User: The target is a PaREP1 family protein from Caldivirga: MRIHLDVNEIGEAKLIECKAELELAKIFLKSGLLRGAAVKVIQAWRAYLSYIASLNANLIRINGVRRVSESIEVDAGEFIIATMPIKLMMRVSEMLRSVDPELMELTALALLTYEYWCANSCSDSTGRVIDDELAKGIIAKLLSRIERKINSI

The starting design is an 83-residue minibinder: MSKKLSKKEAKKFFKTVSEIVDILSDNSTSTIKFFVKEMHKEGLKEIALEVIKVLAKKAADDDDGELNPIDPEELKEVYEKYT

Folding the sequences together gives this model.
């Protein structure tokens, strides 16, 4: 059985989600809760990428299906737009470089923020440790850049 | 309940629920809602409802899910919409 996701509805919802997560990121950052701020700014950026990808779905050139169970599958492009897996954010950002060349730079900041969040929690950790002061600066920069993009819509 | 699941049917049902939960567990409430809406449209309402229940419980119980954007109260509202 194949299910279909409406990428237009996804894009509308993802922009709303991005704005909400960004406000939470600001609250966590002001409170000095850096892991919480990291989580929320990552979620905001994933949602923003989903939004931009939804507007440019023709550029998401991923063929085939994603099997979500033995009997259920989704178009691979629709699945990626809706879920924006962290491991695929850079590839999607590269596919969208003609739309906004800053996406790759900001995805790199989001991935550094993810490494900070993962410090003792992720099996994929490279062993590189970003300290709290560096993480605060990266989180603040990413937050500000996402806000500028949302405000220019 | 008008139909009782066999032992094999119940195993397949909960395996399918588990697989979908695993995929959606690090996704936002908005993404979960789109999957649930489409599954319900295709006649998979029992699977969709069980997925919602498991994800809402996981989100409510999650003390380490800092990257998890799931709102368990919003999922409860979605569950009620489809019941």
């Amino acid at each position: 059985m194949r299910i279909h996701l409406d990428v237009n509805e996804i894009g509308e919802a993802k922009l709303i989600e991005c704005k909400a997560e960004l406000e939470l990121a600001k609250i966590f950052l002001k409170s000095g809760l850096l892991r919480g701020a990291a989580v929320k700014v990552i979620q905001a950026w994933r949602a923003y990428l989903s939004y931009i990808a939804s507007l440019n779905a023709n550029l998401i050139r991923i063929n085939g299906v994603r099997r979500v169970s033995e009997s259920i599958e989704v178009d691979a492009g629709e699945f990626i737009i809706a879920t924006m897996p962290i491991k695929l954010m850079m590839r999607v950002s590269e596919m969208l470089r003609s739309v906004d060349p800053e996406l790759m730079e900001l995805t790199a900041l989001a991935l550094l923020t993810y490494e900070y969040w993962c410090a003792n929690s992720c099996s994929d950790s490279t062993g590189r440790v970003i300290d709290d002061e560096l993480a605060k600066g990266i989180i603040a920069k990413l937050l500000s850049r996402i806000e500028r993009k949302i405000n220019s819509i | 309940m008008s139909k009782k699941l066999s032992k094999k049917e119940a195993k397949k049902f909960f395996k399918t629920v588990s697989e979908i939960v695993d995929i959606l567990s690090d996704n936002s409430t908005s993404t979960i809602k789109f999957f649930v809406k489409e599954m319900h449209k295709e006649g998979l309402k029992e699977i969709a409802l069980e997925v919602i229940k498991v994800l809402a419980k996981k989100a409510a119980d999650d003390d380490d899910g800092e990257l998890n954007p799931i709102d368990p109260e919003e999922l409860k509202e979605v569950y009620e919409k489809y019941t």

Where do they meet?

Reply: Binder helix 1 lies by the target strand carrying Val68 and Ser69. Helix 2 crosses target Ile10, Lys14, Glu17 and Thr83, reaching the target's N-terminal loop. All structures and binding outcomes here are computed, not measured.

User: How does the binder mutation pair Thr16Leu/Glu19Trp fare? In helix 1, Thr16 grazes target Ser69 and Ile72, and Glu19 rests on Ser69.

Reply: It is predicted to bind far worse than the start. Its placement is too uncertain to read contacts from, but two larger, greasier side chains may crowd the strand.

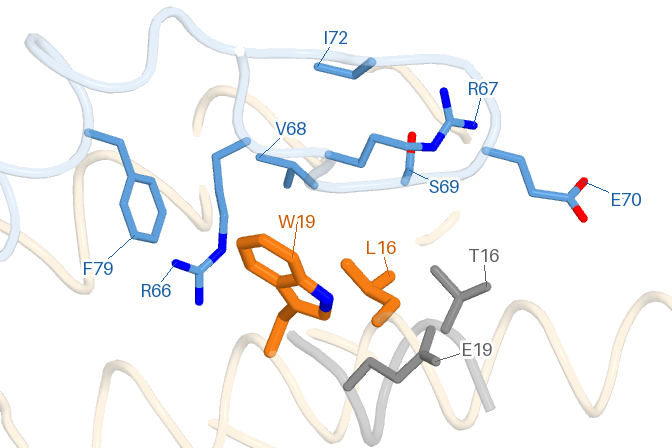
Thr16Leu/Glu19Trp near target Ser69 and Ile72, with old side chains gray, new ones orange and target residues blue. Each close-up shows one of several predicted models, with close polar atoms joined by dashes; the discussion ignores those that don't recur across predictions.

User: What about Ile20Asp/Phe34Val? Ile20 brushes target Val68, Ser69 and Ile72; Phe34, in helix 2, meets Glu9, Ile10 and Ala13.

Reply: This candidate badly underperforms in silico, with no reliable pose. Aspartate beside nonpolar residues could be costly, though the mutations cannot be separated.

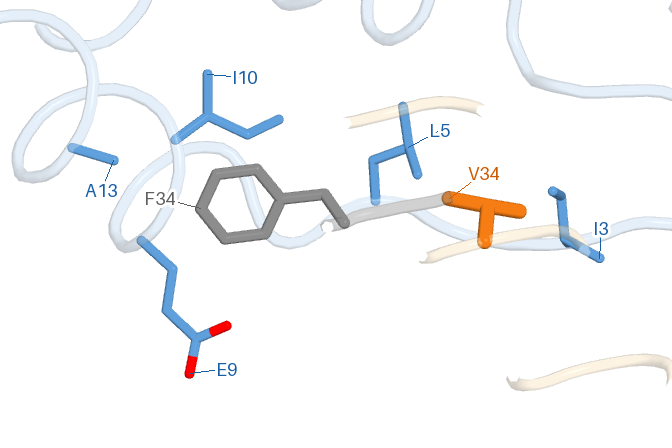
Phe34Val overlaid on the earlier pose, near target Glu9, Ile10 and Ala13.

User: And Glu19Arg/Phe35Trp/Glu42Leu? Glu19 touches target Ser69. In helix 2, Phe35 nestles against Leu5, Val74, Phe79 and Thr83, and Glu42 against Met1 and Ile3.

Reply: Together they are predicted to impair binding severely. The pose is unresolved; perhaps tryptophan fits Phe35's hydrophobic patch poorly.

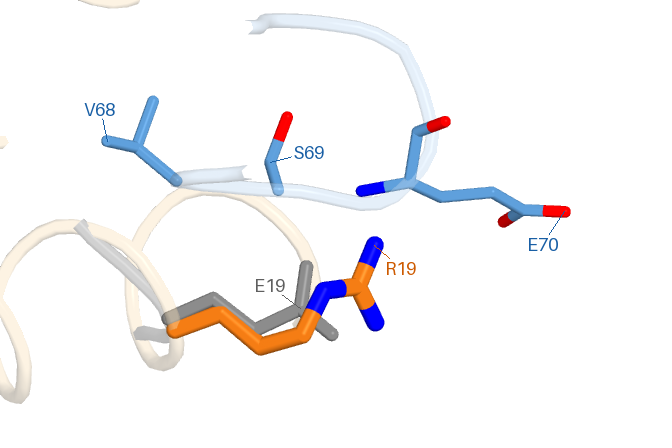
Glu19Arg overlaid on the earlier pose, near target Val68, Ser69 and Glu70.

User: Asn27Ala/Leu67Gln changes two loop residues. Asn27 contacts target Thr83, and Leu67 contacts Val39 and Trp117.

Reply: By the model, it is much less likely to bind. Without a dependable structure, I can only infer that alanine offers less contact and polar glutamine suits those hydrophobic partners less.

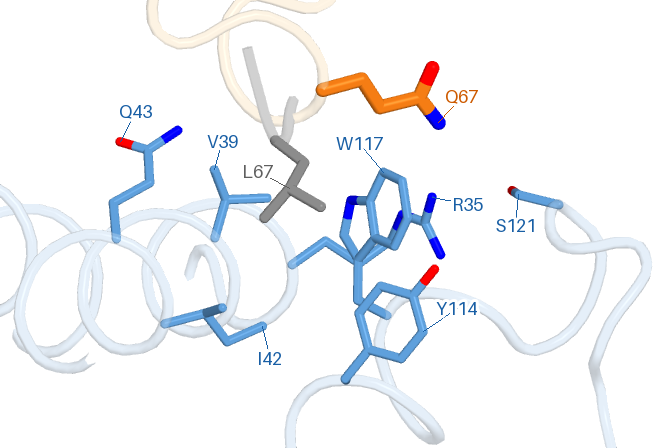
Leu67Gln overlaid on the earlier pose, near target Val39 and Trp117.

User: What does Glu19Thr/Glu38Gln do? Glu19 sits on target Ser69, and Glu38, in helix 2, on Ile3 and His4.

Reply: It is predicted to bind far more weakly, with no clear placement. The old contacts don't explain why such modest changes cost so much.

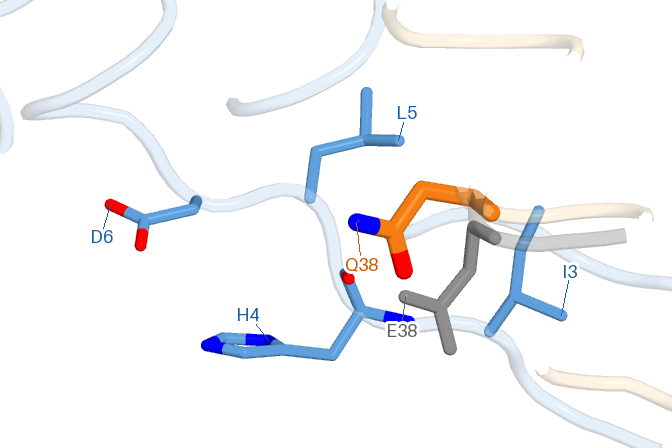
Glu38Gln beside target Ile3, His4 and Leu5.

User: Take Lys15Ala/Ser30Val. Lys15, in helix 1, skims target Glu70; Ser30, in helix 2, hydrogen-bonds to Glu17.

Reply: Binding is predicted to be much worse, and the pose is uncertain. Valine has no hydroxyl and alanine no charge, so both glutamates plausibly lose a partner.

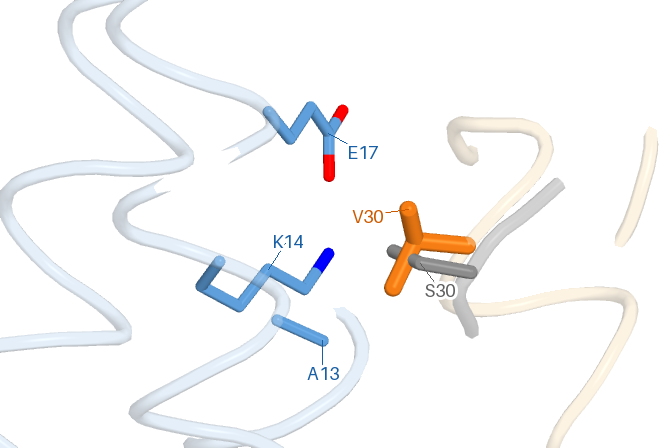
Ser30Val beside target Ala13, Lys14 and Glu17.

User: How about Thr31Ile/Phe35Trp? Thr31, in helix 2, hydrogen-bonds to target Lys14 and Ala82's backbone, and touches Thr83. Phe35 occupies its hydrophobic patch.

Reply: The pair underperforms heavily in silico and yields no trustworthy pose. Isoleucine cannot make threonine's hydrogen bonds, and tryptophan may again be too bulky.

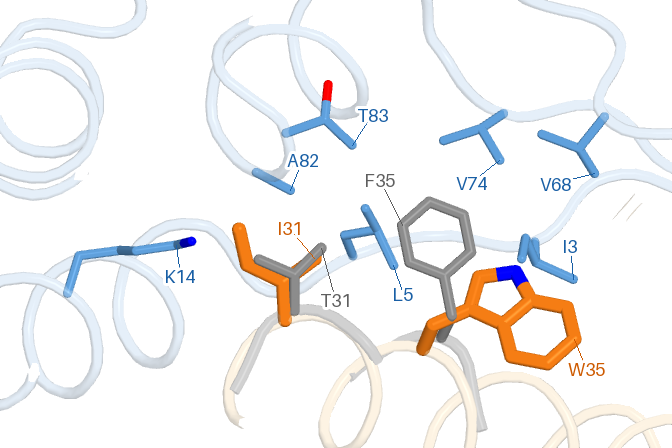
Thr31Ile/Phe35Trp overlaid on the earlier pose, near target Leu5, Lys14, Ala82 and Thr83.

User: And Glu19Tyr/Leu44Tyr? Glu19 meets target Ser69, while Leu44, in helix 3, leans on Met1 and Ile72.

Reply: This one is far less likely to bind, by the model. Its position is unclear, but either ring might be hard to accommodate.

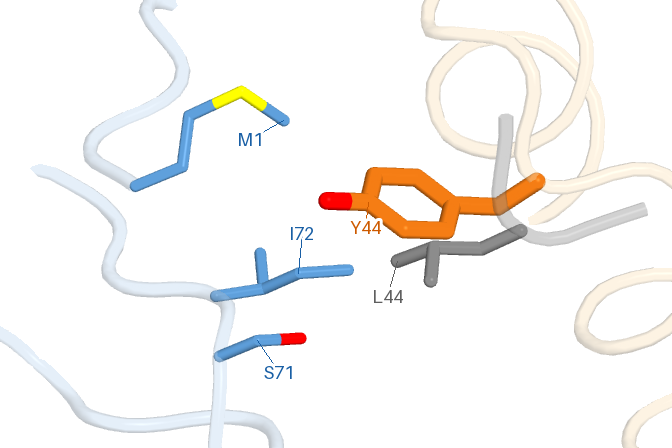
Leu44Tyr beside target Met1, Ser71 and Ile72.

User: What of Ile20Glu/Phe35Ser/Glu66Trp? Ile20 lightly touches the target strand, Phe35 covers Leu5 and Phe79, and loop residue Glu66 grazes Val39 and Trp117.

Reply: The trio is predicted to impair binding greatly, leaving no credible pose. Serine would probably leave the hydrophobic patch unfilled, while glutamate brings charge near target Val68.

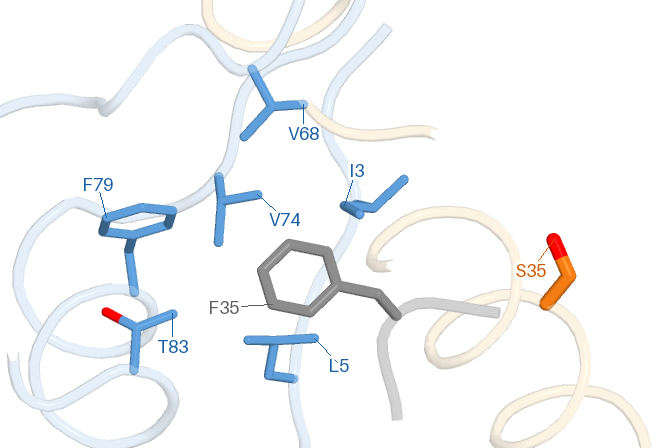
Phe35Ser overlaid on the earlier pose, near target Leu5, Val74, Phe79 and Thr83.

User: Consider Glu38Tyr/Leu44Arg. Glu38 lies against target Ile3 and His4, and Leu44 against Met1 and Ile72.

Reply: It is predicted to bind more weakly. The arrangement is uncertain, though arginine seems a poor match for leucine's nonpolar partners.

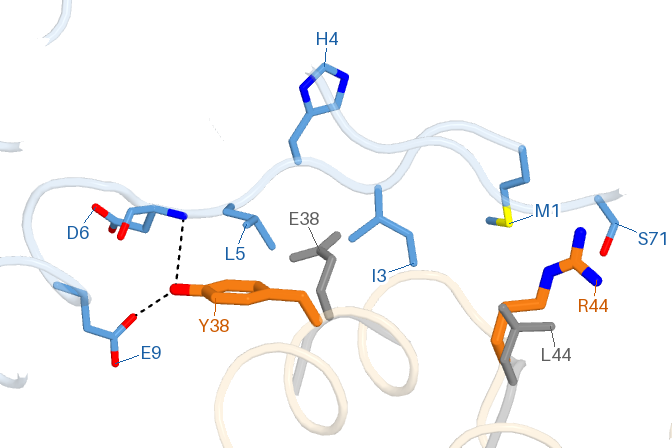
Glu38Tyr/Leu44Arg near target Met1, Ile3 and His4.

User: And Glu19Asp/Phe34Trp/Asn68Met? Glu19 touches target Ser69, Phe34 touches Glu9, Ile10 and Ala13, and loop residue Asn68 has no lasting partner.

Reply: It underperforms in silico, without a well-defined pose. Tryptophan may crowd the target helix, but nothing isolates it. The start remains the running best.

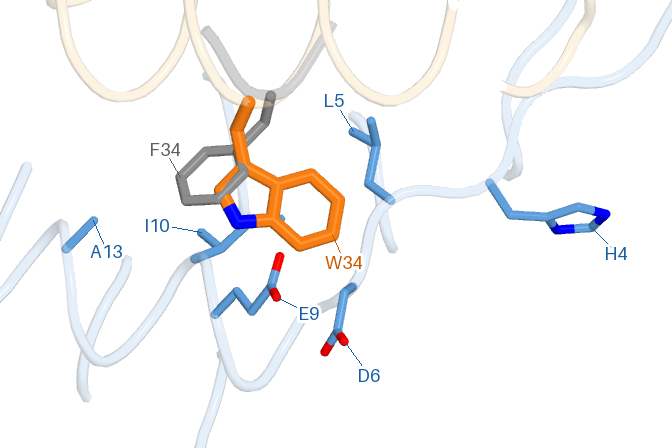
Phe34Trp overlaid on the earlier pose, near target Glu9, Ile10 and Ala13.

User: What about Ala10Arg/Ile23Ala/Phe34Ile? In helix 1, Ala10 has no lasting partner and Ile23 meets target Val68 and Phe79. Phe34 rests on Glu9, Ile10 and Ala13.

Reply: This candidate is predicted to bind better and becomes the running best. Arg10 makes no persistent contact, Ala23 keeps target Val68, and Ile34 keeps Ile10. Smaller side chains may let the helices settle more comfortably, though no single mutation can take the credit.

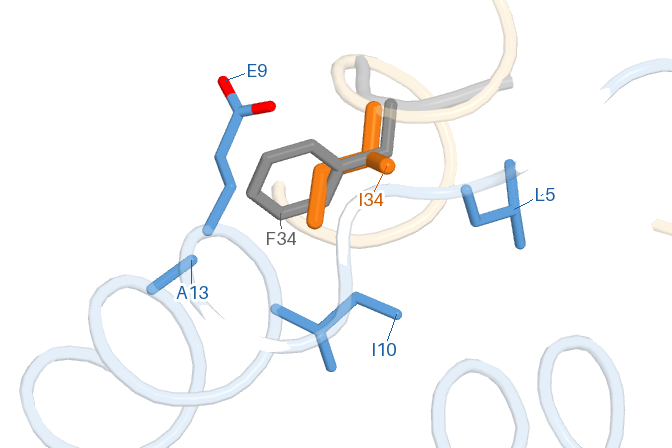
Phe34Ile beside target Leu5, Glu9, Ile10 and Ala13.

User: On that background, what does Leu44Val/Asp64Gln/Leu67Trp do? Leu44 contacts target Met1 and Ile72, loop residue Asp64 nothing steadily, and Leu67 contacts Val39.

Reply: It is predicted to bind worse, so the running best stays. Trp67 reaches target Val39, Ile42, Ile86, Tyr114 and Trp117, with a backbone hydrogen bond to Gln43, and binder Glu66 gains a salt bridge to Arg35. Gln64 stays free, while Val44 loses Ile72. That loss may matter, but the contacts alone don't explain the result.

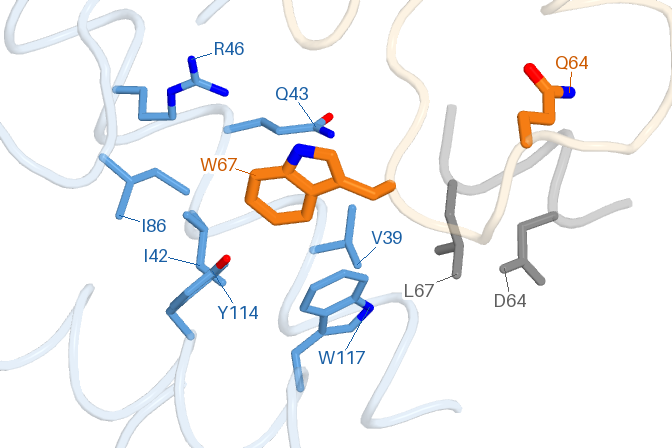
Leu67Trp/Asp64Gln near target Val39, Tyr114 and Trp117, with the old binder overlaid on the new pose.

User: And Glu19Asp/Glu38Ser? Glu19 now touches target Ser69 and hydrogen-bonds to Glu70's backbone, close to that residue's negative charge. Glu38 touches Leu5, near the likewise negative Glu9.

Reply: It outperforms the running best in silico and replaces it. Asp19 keeps Ser69, losing both the hydrogen bond and the close like charge. Ser38 hydrogen-bonds to target His4's backbone. Binder Ser30 gains a bond to Lys14, and Ile34 reaches Leu5. Less repulsion may help, but Gln38 was also neutral, so serine's size or the new background could matter too.

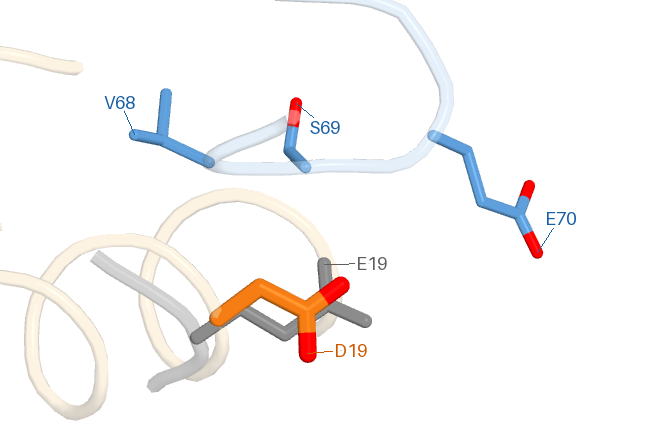
Glu19Asp beside target Val68, Ser69 and Glu70.

User: How does Asp19Trp/Asn68Glu compare? Asp19 sits on target Ser69, and Asn68 now sits on Gln43.

Reply: It is predicted to bind far more weakly and is dropped. Trp19 covers target Ser69 and Glu70. Glu68 keeps Gln43 but approaches target Glu17, and binder Ser30 loses its bond to Lys14. Charge repulsion is a plausible cause, though tryptophan's bulk may contribute.

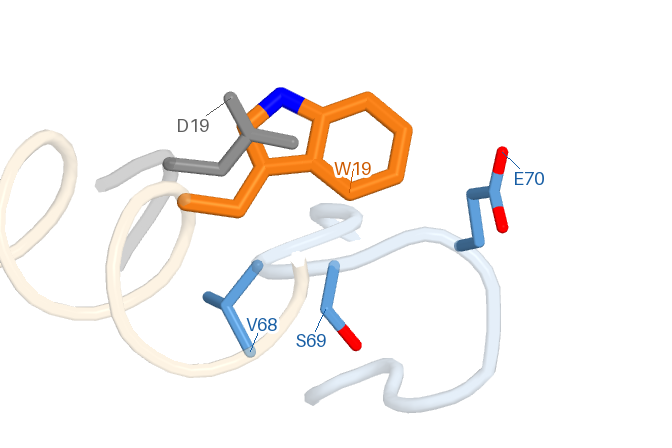
Asp19Trp beside target Val68, Ser69 and Glu70.

User: What about Asp19Gln/Asn27Gln? Asp19 touches target Ser69, and Asn27 touches Thr83.

Reply: The pair is predicted to improve binding and becomes the running best. Both glutamines keep those contacts and add hydrogen bonds to the target backbone, Gln19 at Glu70 and Gln27 at Thr83. Binder Lys15 gains a salt bridge to Glu70, Phe35 gains Thr83, and Leu67 trades Trp117 for Phe28, while Ser30's bond to Lys14 goes. Glutamine probably supplies glutamate's reach without its charge.

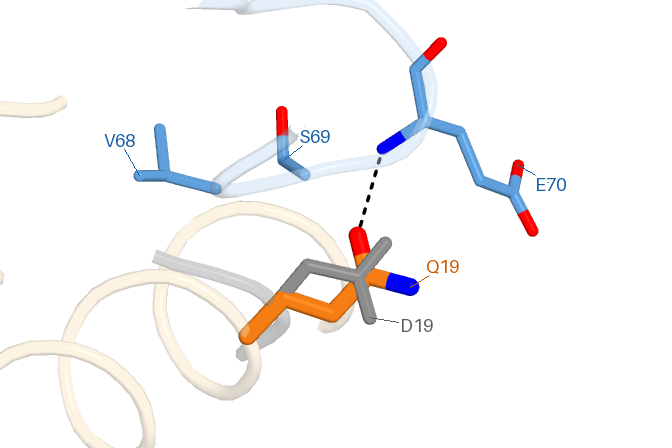
Asp19Gln beside target Val68, Ser69 and Glu70.

User: Which design is best overall?

Reply: That one, carrying Ala10Arg/Glu19Gln/Ile23Ala/Asn27Gln/Phe34Ile/Glu38Ser. It is predicted to bind far better than the start, with a confidently modelled interface: MSKKLSKKERKKFFKTVSQIVDALSDQSTSTIKIFVKSMHKEGLKEIALEVIKVLAKKAADDDDGELNPIDPEELKEVYEKYT

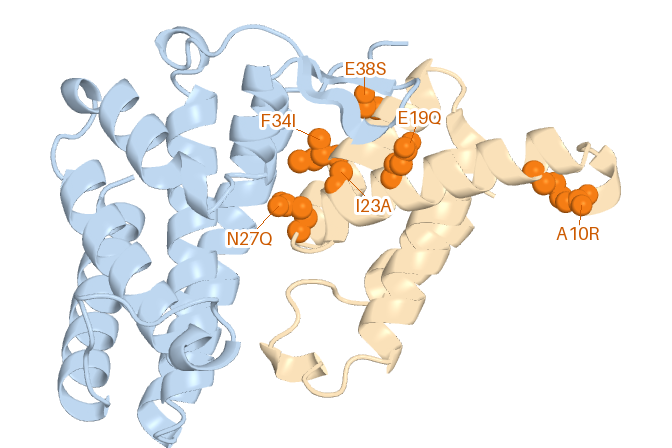
The final complex, with the target pale blue, the binder pale orange and side chains that differ from the start as orange spheres.

User: So what does this target want from a binder?

Reply: The predictions favor moderately sized hydrophobic contacts: binder Phe35 on target Leu5, Phe79 and Thr83, Ile34 on Leu5 and Ile10, Ile20 and Ala23 on Val68, Leu44 on Met1 and Ile72, and Leu67 on Phe28.

Among these, they favor neutral hydrogen bonders: binder Ser28 and Ser30 for target Glu17, Thr31 for Lys14 and Ala82, and Gln19, Gln27 and Ser38 for exposed backbone. Charges work as complementary pairs, with binder Lys15, Asp26 and Lys37 facing target Glu70, Arg46 and Glu9.

They disfavor acids close to the target's glutamates, polar replacements for hydrophobic contacts, loss of the hydroxyls at binder positions 30 and 31, and added large aromatic rings, even ones that touch more of the target. Since every candidate combines mutations, each single-position preference remains an inference.